Our target was 6-phosphogluconolactonase from Mycobacterium tuberculosis, with this sequence: MSSSIEIFPDSDILVAAAGKRLVGAIGAAVAARGQALIVLTGGGNGIALLRYLSAQAQQIEWSKVHLFWGDERYVPEDDDERNLKQARRALLNHVDIPSNQVHPMAASDGDFGGDLDAAALAYEQVLAASAAPGDPAPNFDVHLLGMGPEGHINSLFPHSPAVLESTRMVVAVDDSPKPPPRRITLTLPAIQRSREVWLLVSGPGKADAVAAAIGGADPVSVPAAGAVGRQNTLWLLDRDAAAKLPS

And our starting design was this 71-residue minibinder: SKITVTIVLPAKDKKEAEEYKAEFQQFAKENARYLSDVEIFAEYNDAGKLVVYLIFVIEDLGDFDPHPLTR

In the starting model, the binder's first strand lay alongside a strand near the target's N-terminus, making backbone hydrogen bonds to target Ser3, Ile5 and Ile7. Binder Asp46 formed a salt bridge with target Lys20, and a loop near the binder's end rested against target Ile214 and Pro246.

Every structure and every effect on binding that I'll describe came from computation, with no experiment behind it. A script chose the mutations, and each variant was built on, and compared with, the best design so far, which I'll call the incumbent.

Let's begin with D46W, which replaced the loop aspartate that paired with target Lys20. Under this variant, interaction with the target was predicted to be strongly disfavoured. The binder could no longer be placed reliably, so there were no new contacts to interpret. Perhaps the large indole did not fit there, though the lost charge may also have mattered.

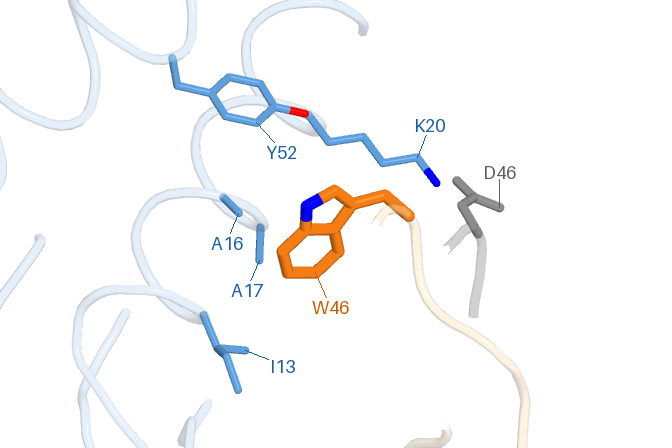
D46W near target Ile13, Lys20 and Tyr52, with the old side chain in gray, the new one in orange and target residues in blue. The close-ups each come from a single predicted structure, whose polar contacts are dashed; only those that persist from model to model count as bonds in the text.

P66I+T70L changed two residues in the binder's tail, which only grazed target Pro246 and Arg239, respectively. Predicted affinity went up, and this became the incumbent. Leu70 nestled against target Ile7 and Arg239, while Ile66 brushed target Ile7 and Leu245. Binder His67 also settled onto target Ala243 and Leu245, hydrogen bonding to the latter's backbone. A more hydrophobic tail, freed of a proline, probably seated better, but I can't divide the credit.

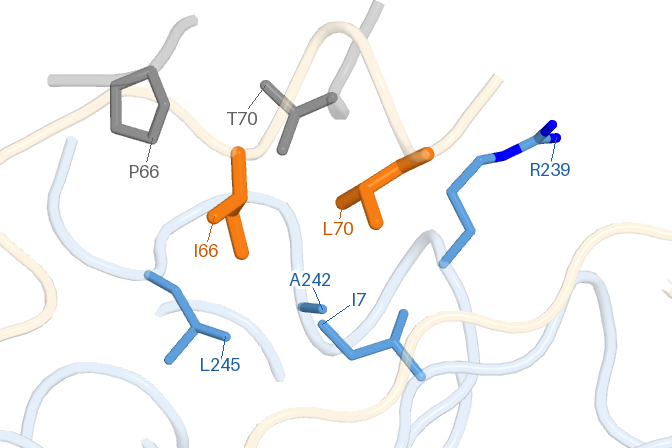
P66I+T70L by target Ile7, Arg239 and Leu245, with the old binder laid onto the new pose.

Next came I3F+V8I+D65Q. Binder Ile3 had rested on target Ile5, Val8 on target Phe8, and Asp65 on target Ser247. In the model, this variant bound the target worse. Phe3 reached further, adding target Ser3 and Ile214, and the other two kept their partners. But binder His67 lost its hold on target Leu245, which may have outweighed the extra packing.

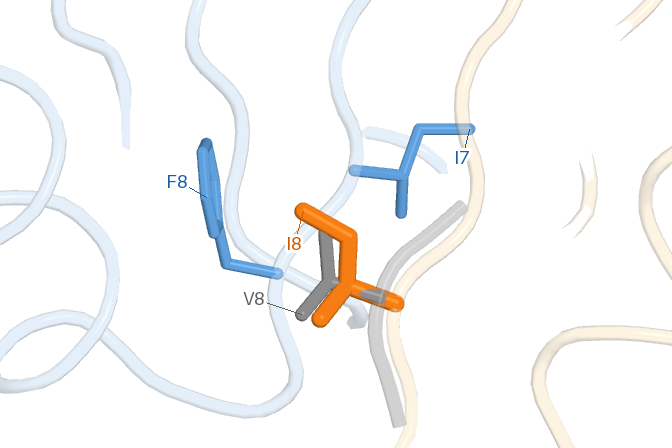
V8I beside target Ile7 and Phe8.

L70W altered just the tail leucine that lay against target Ile7 and Arg239. The computed verdict on this change: destabilizing for binding. Tryptophan touched the same two residues, yet binder His67 lost its contact with target Ala243 and its hydrogen bond to target Leu245, bonding to target Ser247 instead. The bigger ring seems to have shifted the tail.

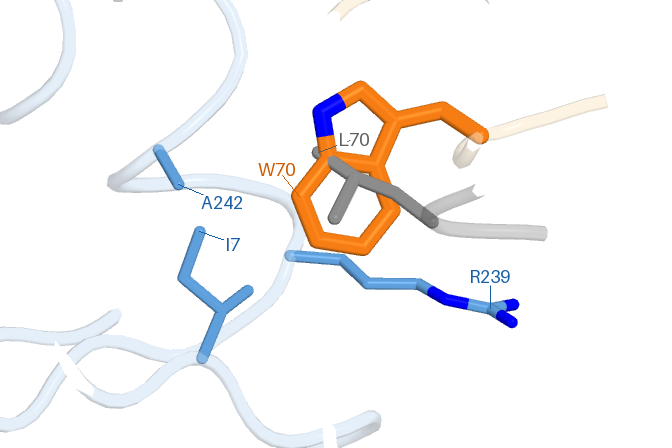
L70W with target Ile7, Arg239 and Ala242.

In T6R+I66M, the old threonine sat in the paired strand against target Glu6, and the isoleucine skimmed target Ile7 and Leu245. Now, when it came to this pair, predicted binding got worse. Arg6 kept the strand pairing but formed no salt bridge. Met66 packed against target Leu245 and Pro246, while the tail lost contacts with target Ala243 and Ser247, possibly a poor trade.

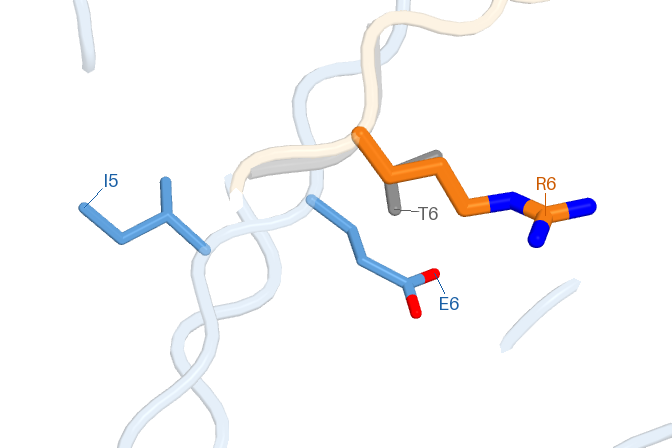
T6R opposite target Ile5 and Glu6.

T6H+K49I changed that same threonine next to target Glu6, along with a lysine in the binder's third strand that hardly reached target Ile13. Under this variant, the modelled interaction was favoured, and it took over as incumbent. His6 hydrogen bonded to target Glu6, and binder Ile49 and Val51 both closed onto target Ile13. Covering that hydrophobic helix residue plausibly helped, though neither mutation was tested alone. Notice that binder Asp46 lost its salt bridge, so that bridge was evidently dispensable here.

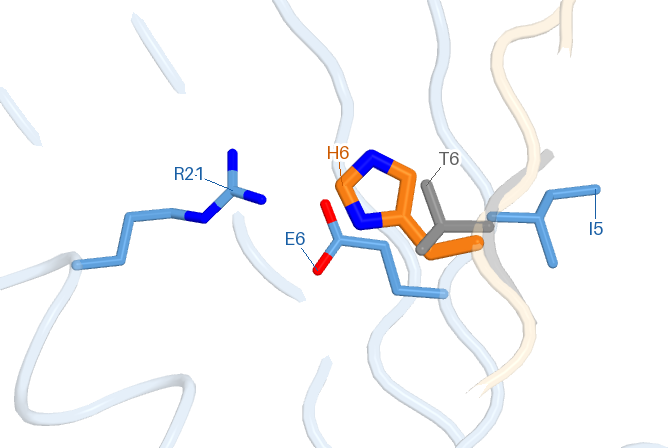
T6H with target Ile5, Glu6 and Arg21.

Then came H6T+P10E+H67A. Binder His6 had bonded to target Glu6, Pro10 had leaned on target Pro9, and His67 had held target Ala243 and Leu245. Predicted affinity rose, and all three mutations were carried forward. Thr6 gave up the side-chain hydrogen bond, and Ala67 made no lasting contact. Glu10 added packing on target Ile13, despite sitting near the like charge of target Asp10. That packing may have helped, but the contacts don't fully explain the gain.

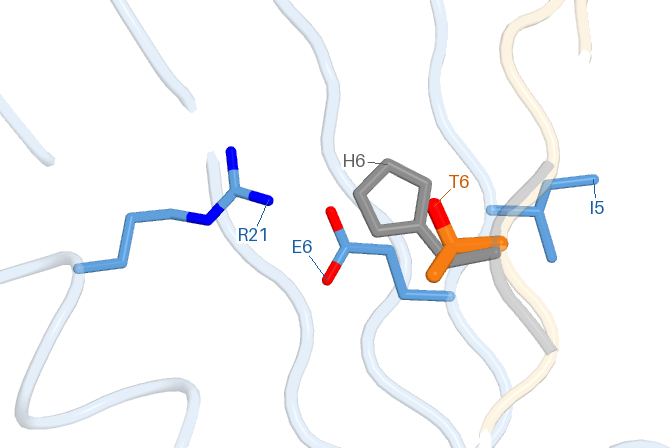
H6T with target Ile5, Glu6 and Arg21.

L70D+R71Q took us to the binder's tip, where Leu70 touched target Ile7 and Arg239, and the backbone of Arg71 bonded to that same target arginine. This variant was predicted to bind worse. Asp70 made a salt bridge with target Arg239 but let go of target Ile7, and Gln71 lost the hydrogen bond. An exposed charge pair has to compete with water, and it probably could not repay those losses.

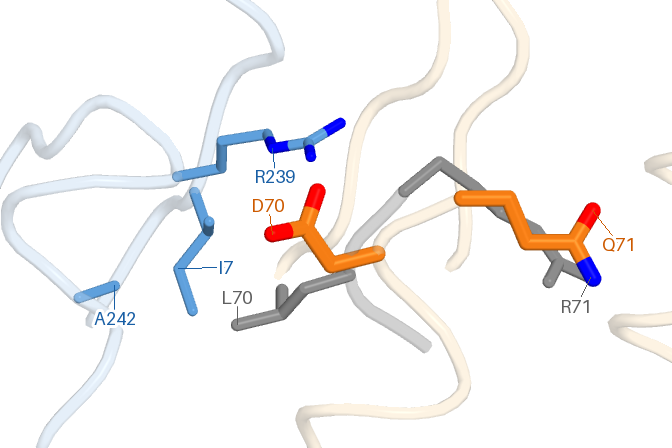
L70D+R71Q by target Ile7, Arg239 and Ala242.

T6R+G62I replaced the threonine against target Glu6 and a loop glycine at the fringe of target Pro246. The model's verdict: destabilizing for binding. This time Arg6 did form a salt bridge with target Glu6, but it also approached target Arg21, and binder Val51 came off target Ile13. Ile62 gained nothing. Charge repulsion or the loss of a flexible glycine could have been responsible.

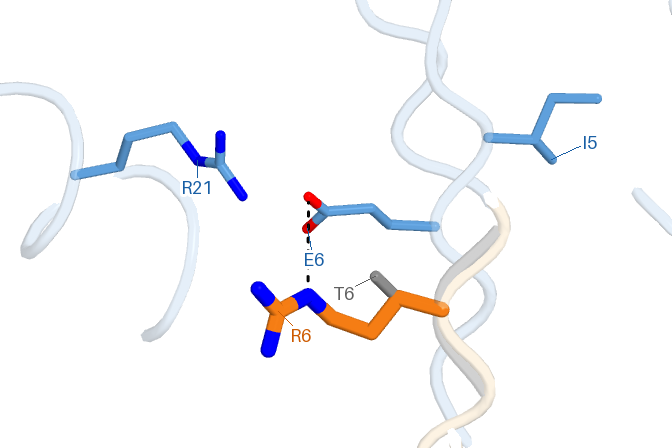
T6R near target Glu6 and Arg21.

A67H put histidine back in the tail, where alanine had no regular partner. With this mutation, predicted binding got slightly better, making it the incumbent. His67 lay against target Ala243 and Leu245 and hydrogen bonded to the target backbone there and at Ala242. The end of a helix exposes backbone carbonyls, which likely suited a ring able both to pack and to donate a hydrogen bond.

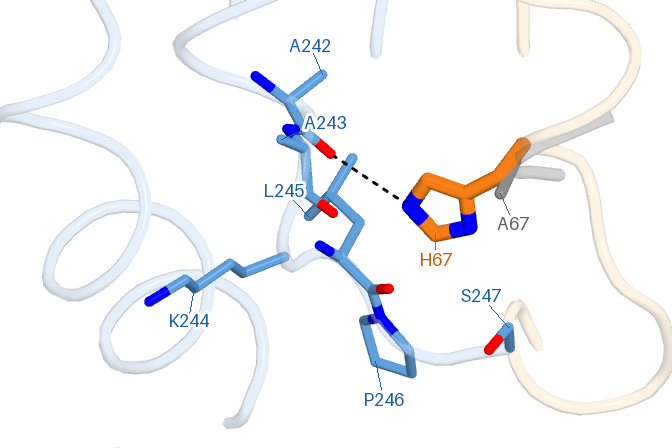
A67H along the target stretch from Ala242 to Ser247.

In I3Y+D65N+R71W, the outgoing residues had contacted target Ile5, Ser247 and Arg239, in that order. Here the computed interaction was disfavoured. Tyr3 added target Ser3 and Ile214, and Trp71 kept the backbone bond, but Asn65 slipped off target Ser247 and binder His67 stopped packing against target Leu245. Once again an aromatic at position 3 came with a disturbed tail, though both such variants also removed Asp65.

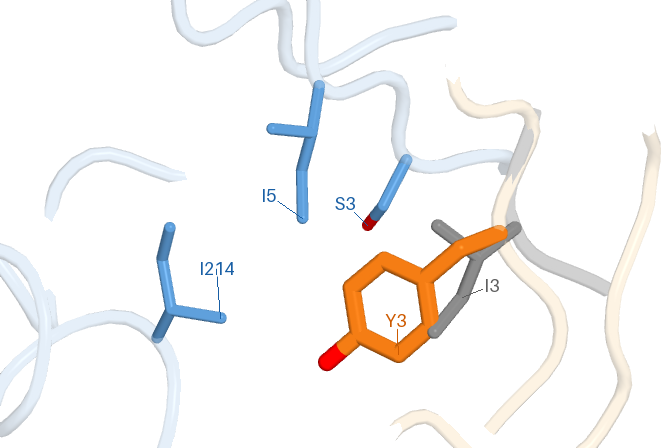
I3Y with target Ser3, Ile5 and Ile214.

T4N+F64V changed a strand threonine whose backbone paired with target Ser3 and Ile5, and a loop phenylalanine that by now only brushed target Ser247. Predicted affinity went up, and both mutations were kept. Asn4 preserved the pairing and added contact with target Ser4, a reasonable neighbour for a polar amide. Val64 lightly touched target Pro246 and Ser247. Either the added strand contact or a less bulky loop might account for it.

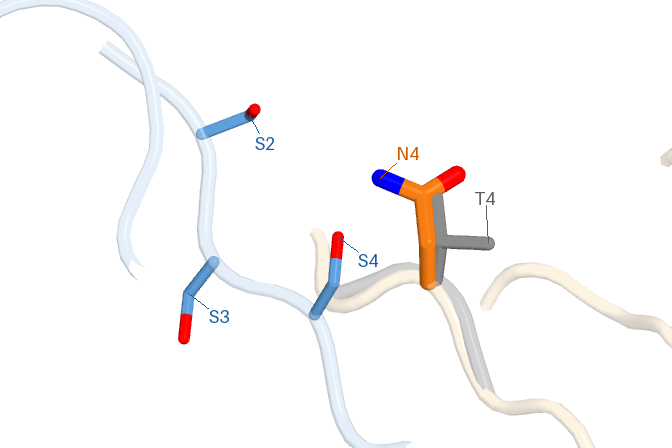
T4N alongside target Ser2, Ser3 and Ser4.

N4H+H67V exchanged that asparagine on target Ser4 and the histidine on target Ala243 and Leu245. The variant was predicted to bind about as well, so the incumbent stayed. His4 made the same contacts as asparagine. Val67 lost the hydrogen bond and only skimmed the target, but binder Leu70 picked up target Ala242 and binder Asp46 regained target Lys20, perhaps in compensation.

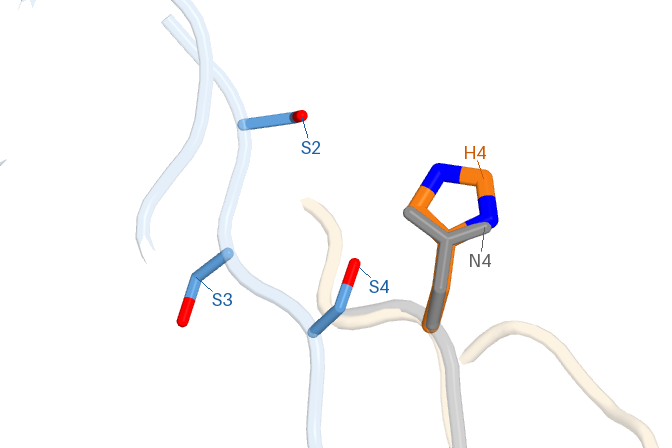
N4H alongside target Ser2, Ser3 and Ser4.

H67V then appeared alone, removing the ring that bonded to the backbone of target Leu245. The computed verdict: neutral for binding, and the mutation was not kept. Valine rested on target Ala243, and the contact with target Ala242 and the bridge to target Lys20 appeared again. This suggested that the histidine's net contribution was modest, and that N4H had been roughly neutral too.

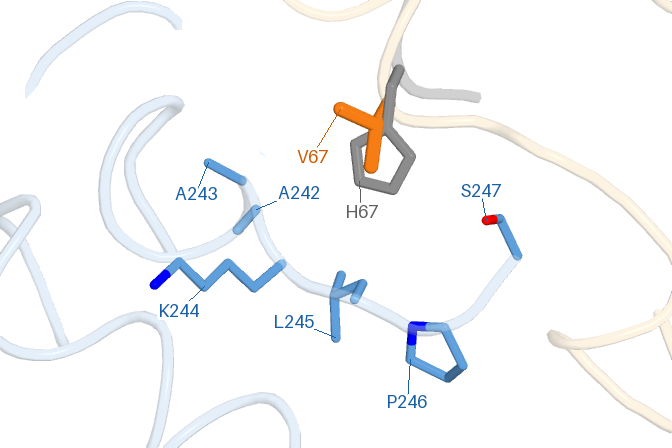
H67V along the target stretch from Ala242 to Ser247.

K2L changed a lysine just ahead of the binder's first strand, in marginal contact with target Ser3. When it came to this one, predicted binding stayed where it was, and so did the incumbent. Leucine was just as peripheral, presumably because it had no hydrophobic surface within reach.

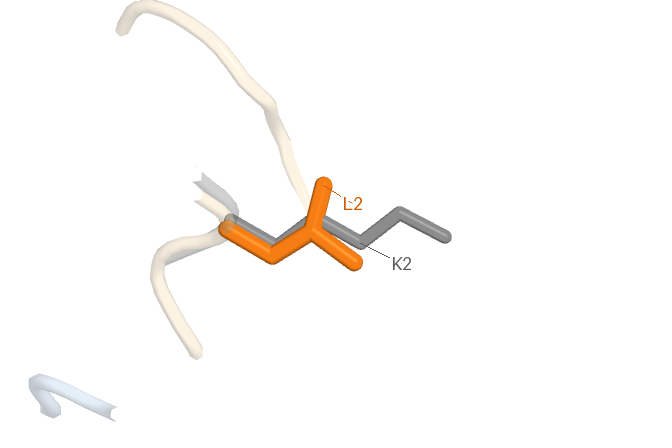
K2L, with no target residue near enough to be drawn.

T6M+V64Q replaced the threonine on target Glu6 and the valine hovering by target Pro246 and Ser247. Under this variant, interaction was predicted to be heavily disfavoured. Met6 reached target Phe8, and binder Gln64 and Asp65 made backbone hydrogen bonds with target Ser247. However, binder Glu10 and Ile49 both left target Ile13. I suspect that uncovering this patch was costly, whichever mutation caused it.

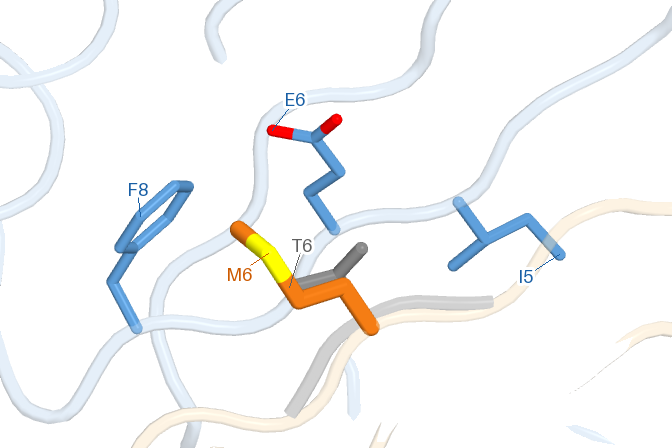
T6M with target Ile5, Glu6 and Phe8.

V5I+T6R altered neighbours in the paired strand: a valine that by now scarcely met target Ile5, and the threonine against target Glu6. Predicted affinity stayed about the same, and the incumbent held. The new isoleucine packed against target Ile5, while Arg6 again paired with target Glu6 close to target Arg21, and binder Val51 lost target Ile13. The gains and losses may simply have cancelled.

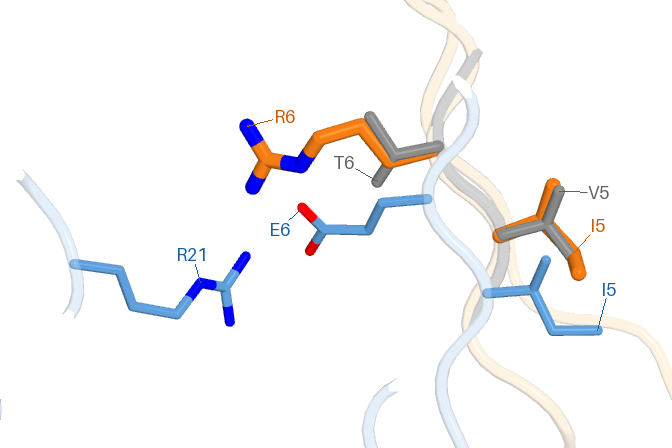
V5I+T6R opposite target Ile5, Glu6 and Arg21.

V8Y+H67T changed the strand valine lying on target Phe8 and Pro9, and the histidine on target Ala243 and Leu245. In the model, this variant bound worse. Tyr8 hydrogen bonded to target Glu6 but left target Pro9, and binder Glu10 and Val51 came away from target Ile13. Thr67 kept the hydrogen bond without the packing. Since position 67 had tolerated valine, the bulky tyrosine seemed the likelier cause, though it was never tested alone.

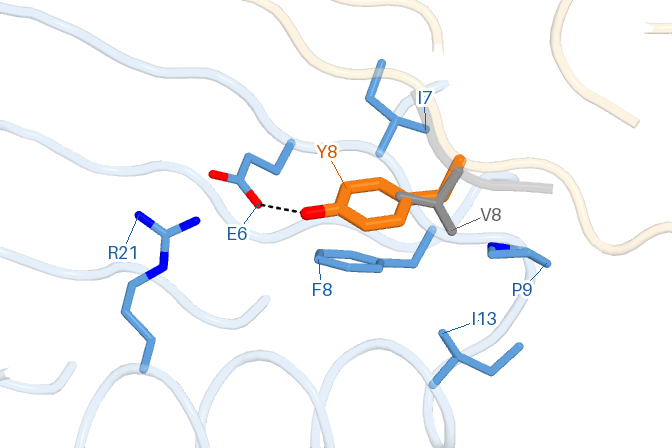
V8Y among target Glu6, Phe8, Pro9 and Ile13.

So the best design overall was the one that emerged from the T4N+F64V variant. It carried T4N+P10E+K49I+F64V+P66I+T70L relative to the start, and it was predicted to bind far better. Here is its sequence: SKINVTIVLEAKDKKEAEEYKAEFQQFAKENARYLSDVEIFAEYNDAGILVVYLIFVIEDLGDVDIHPLLR

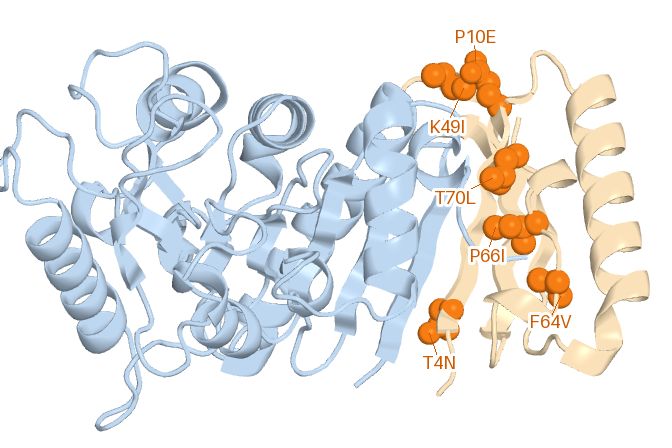
The whole final complex, with the target in pale blue, the binder in pale orange and the side chains that differ from the start as orange spheres.

What, then, did this target want from a binder? The predictions favoured a strand paired through binder positions 4, 6 and 8 with the backbone of target Ser3, Ile5 and Ile7. Its preferred side chains were modest in size: isoleucine at 3, asparagine or histidine at 4, threonine at 6 and valine at 8. They also favoured covering target Ile13 with binder Glu10, Ile49 and Val51, and keeping binder Asp46, which ended up hydrogen bonded to target Tyr52.

In the tail, they favoured leucine at 70 against target Ile7 and Arg239, supported by the backbone bond from binder Arg71, with binder Leu61, Asp65 and His67 lying along the target's C-terminus. Histidine at 67 was only slightly ahead of alanine, and valine did about as well.

The clearest thing to avoid was tryptophan at binder position 46 or 70. With less certainty, because they came with other mutations, the predictions also went against aromatics at 3 or 8, methionine at 6 and aspartate at 70, and arginine at 6 never featured in an improvement. A new salt bridge or hydrogen bond generally brought no predicted benefit when the packing on target Ile7 or Ile13 was loosened along the way.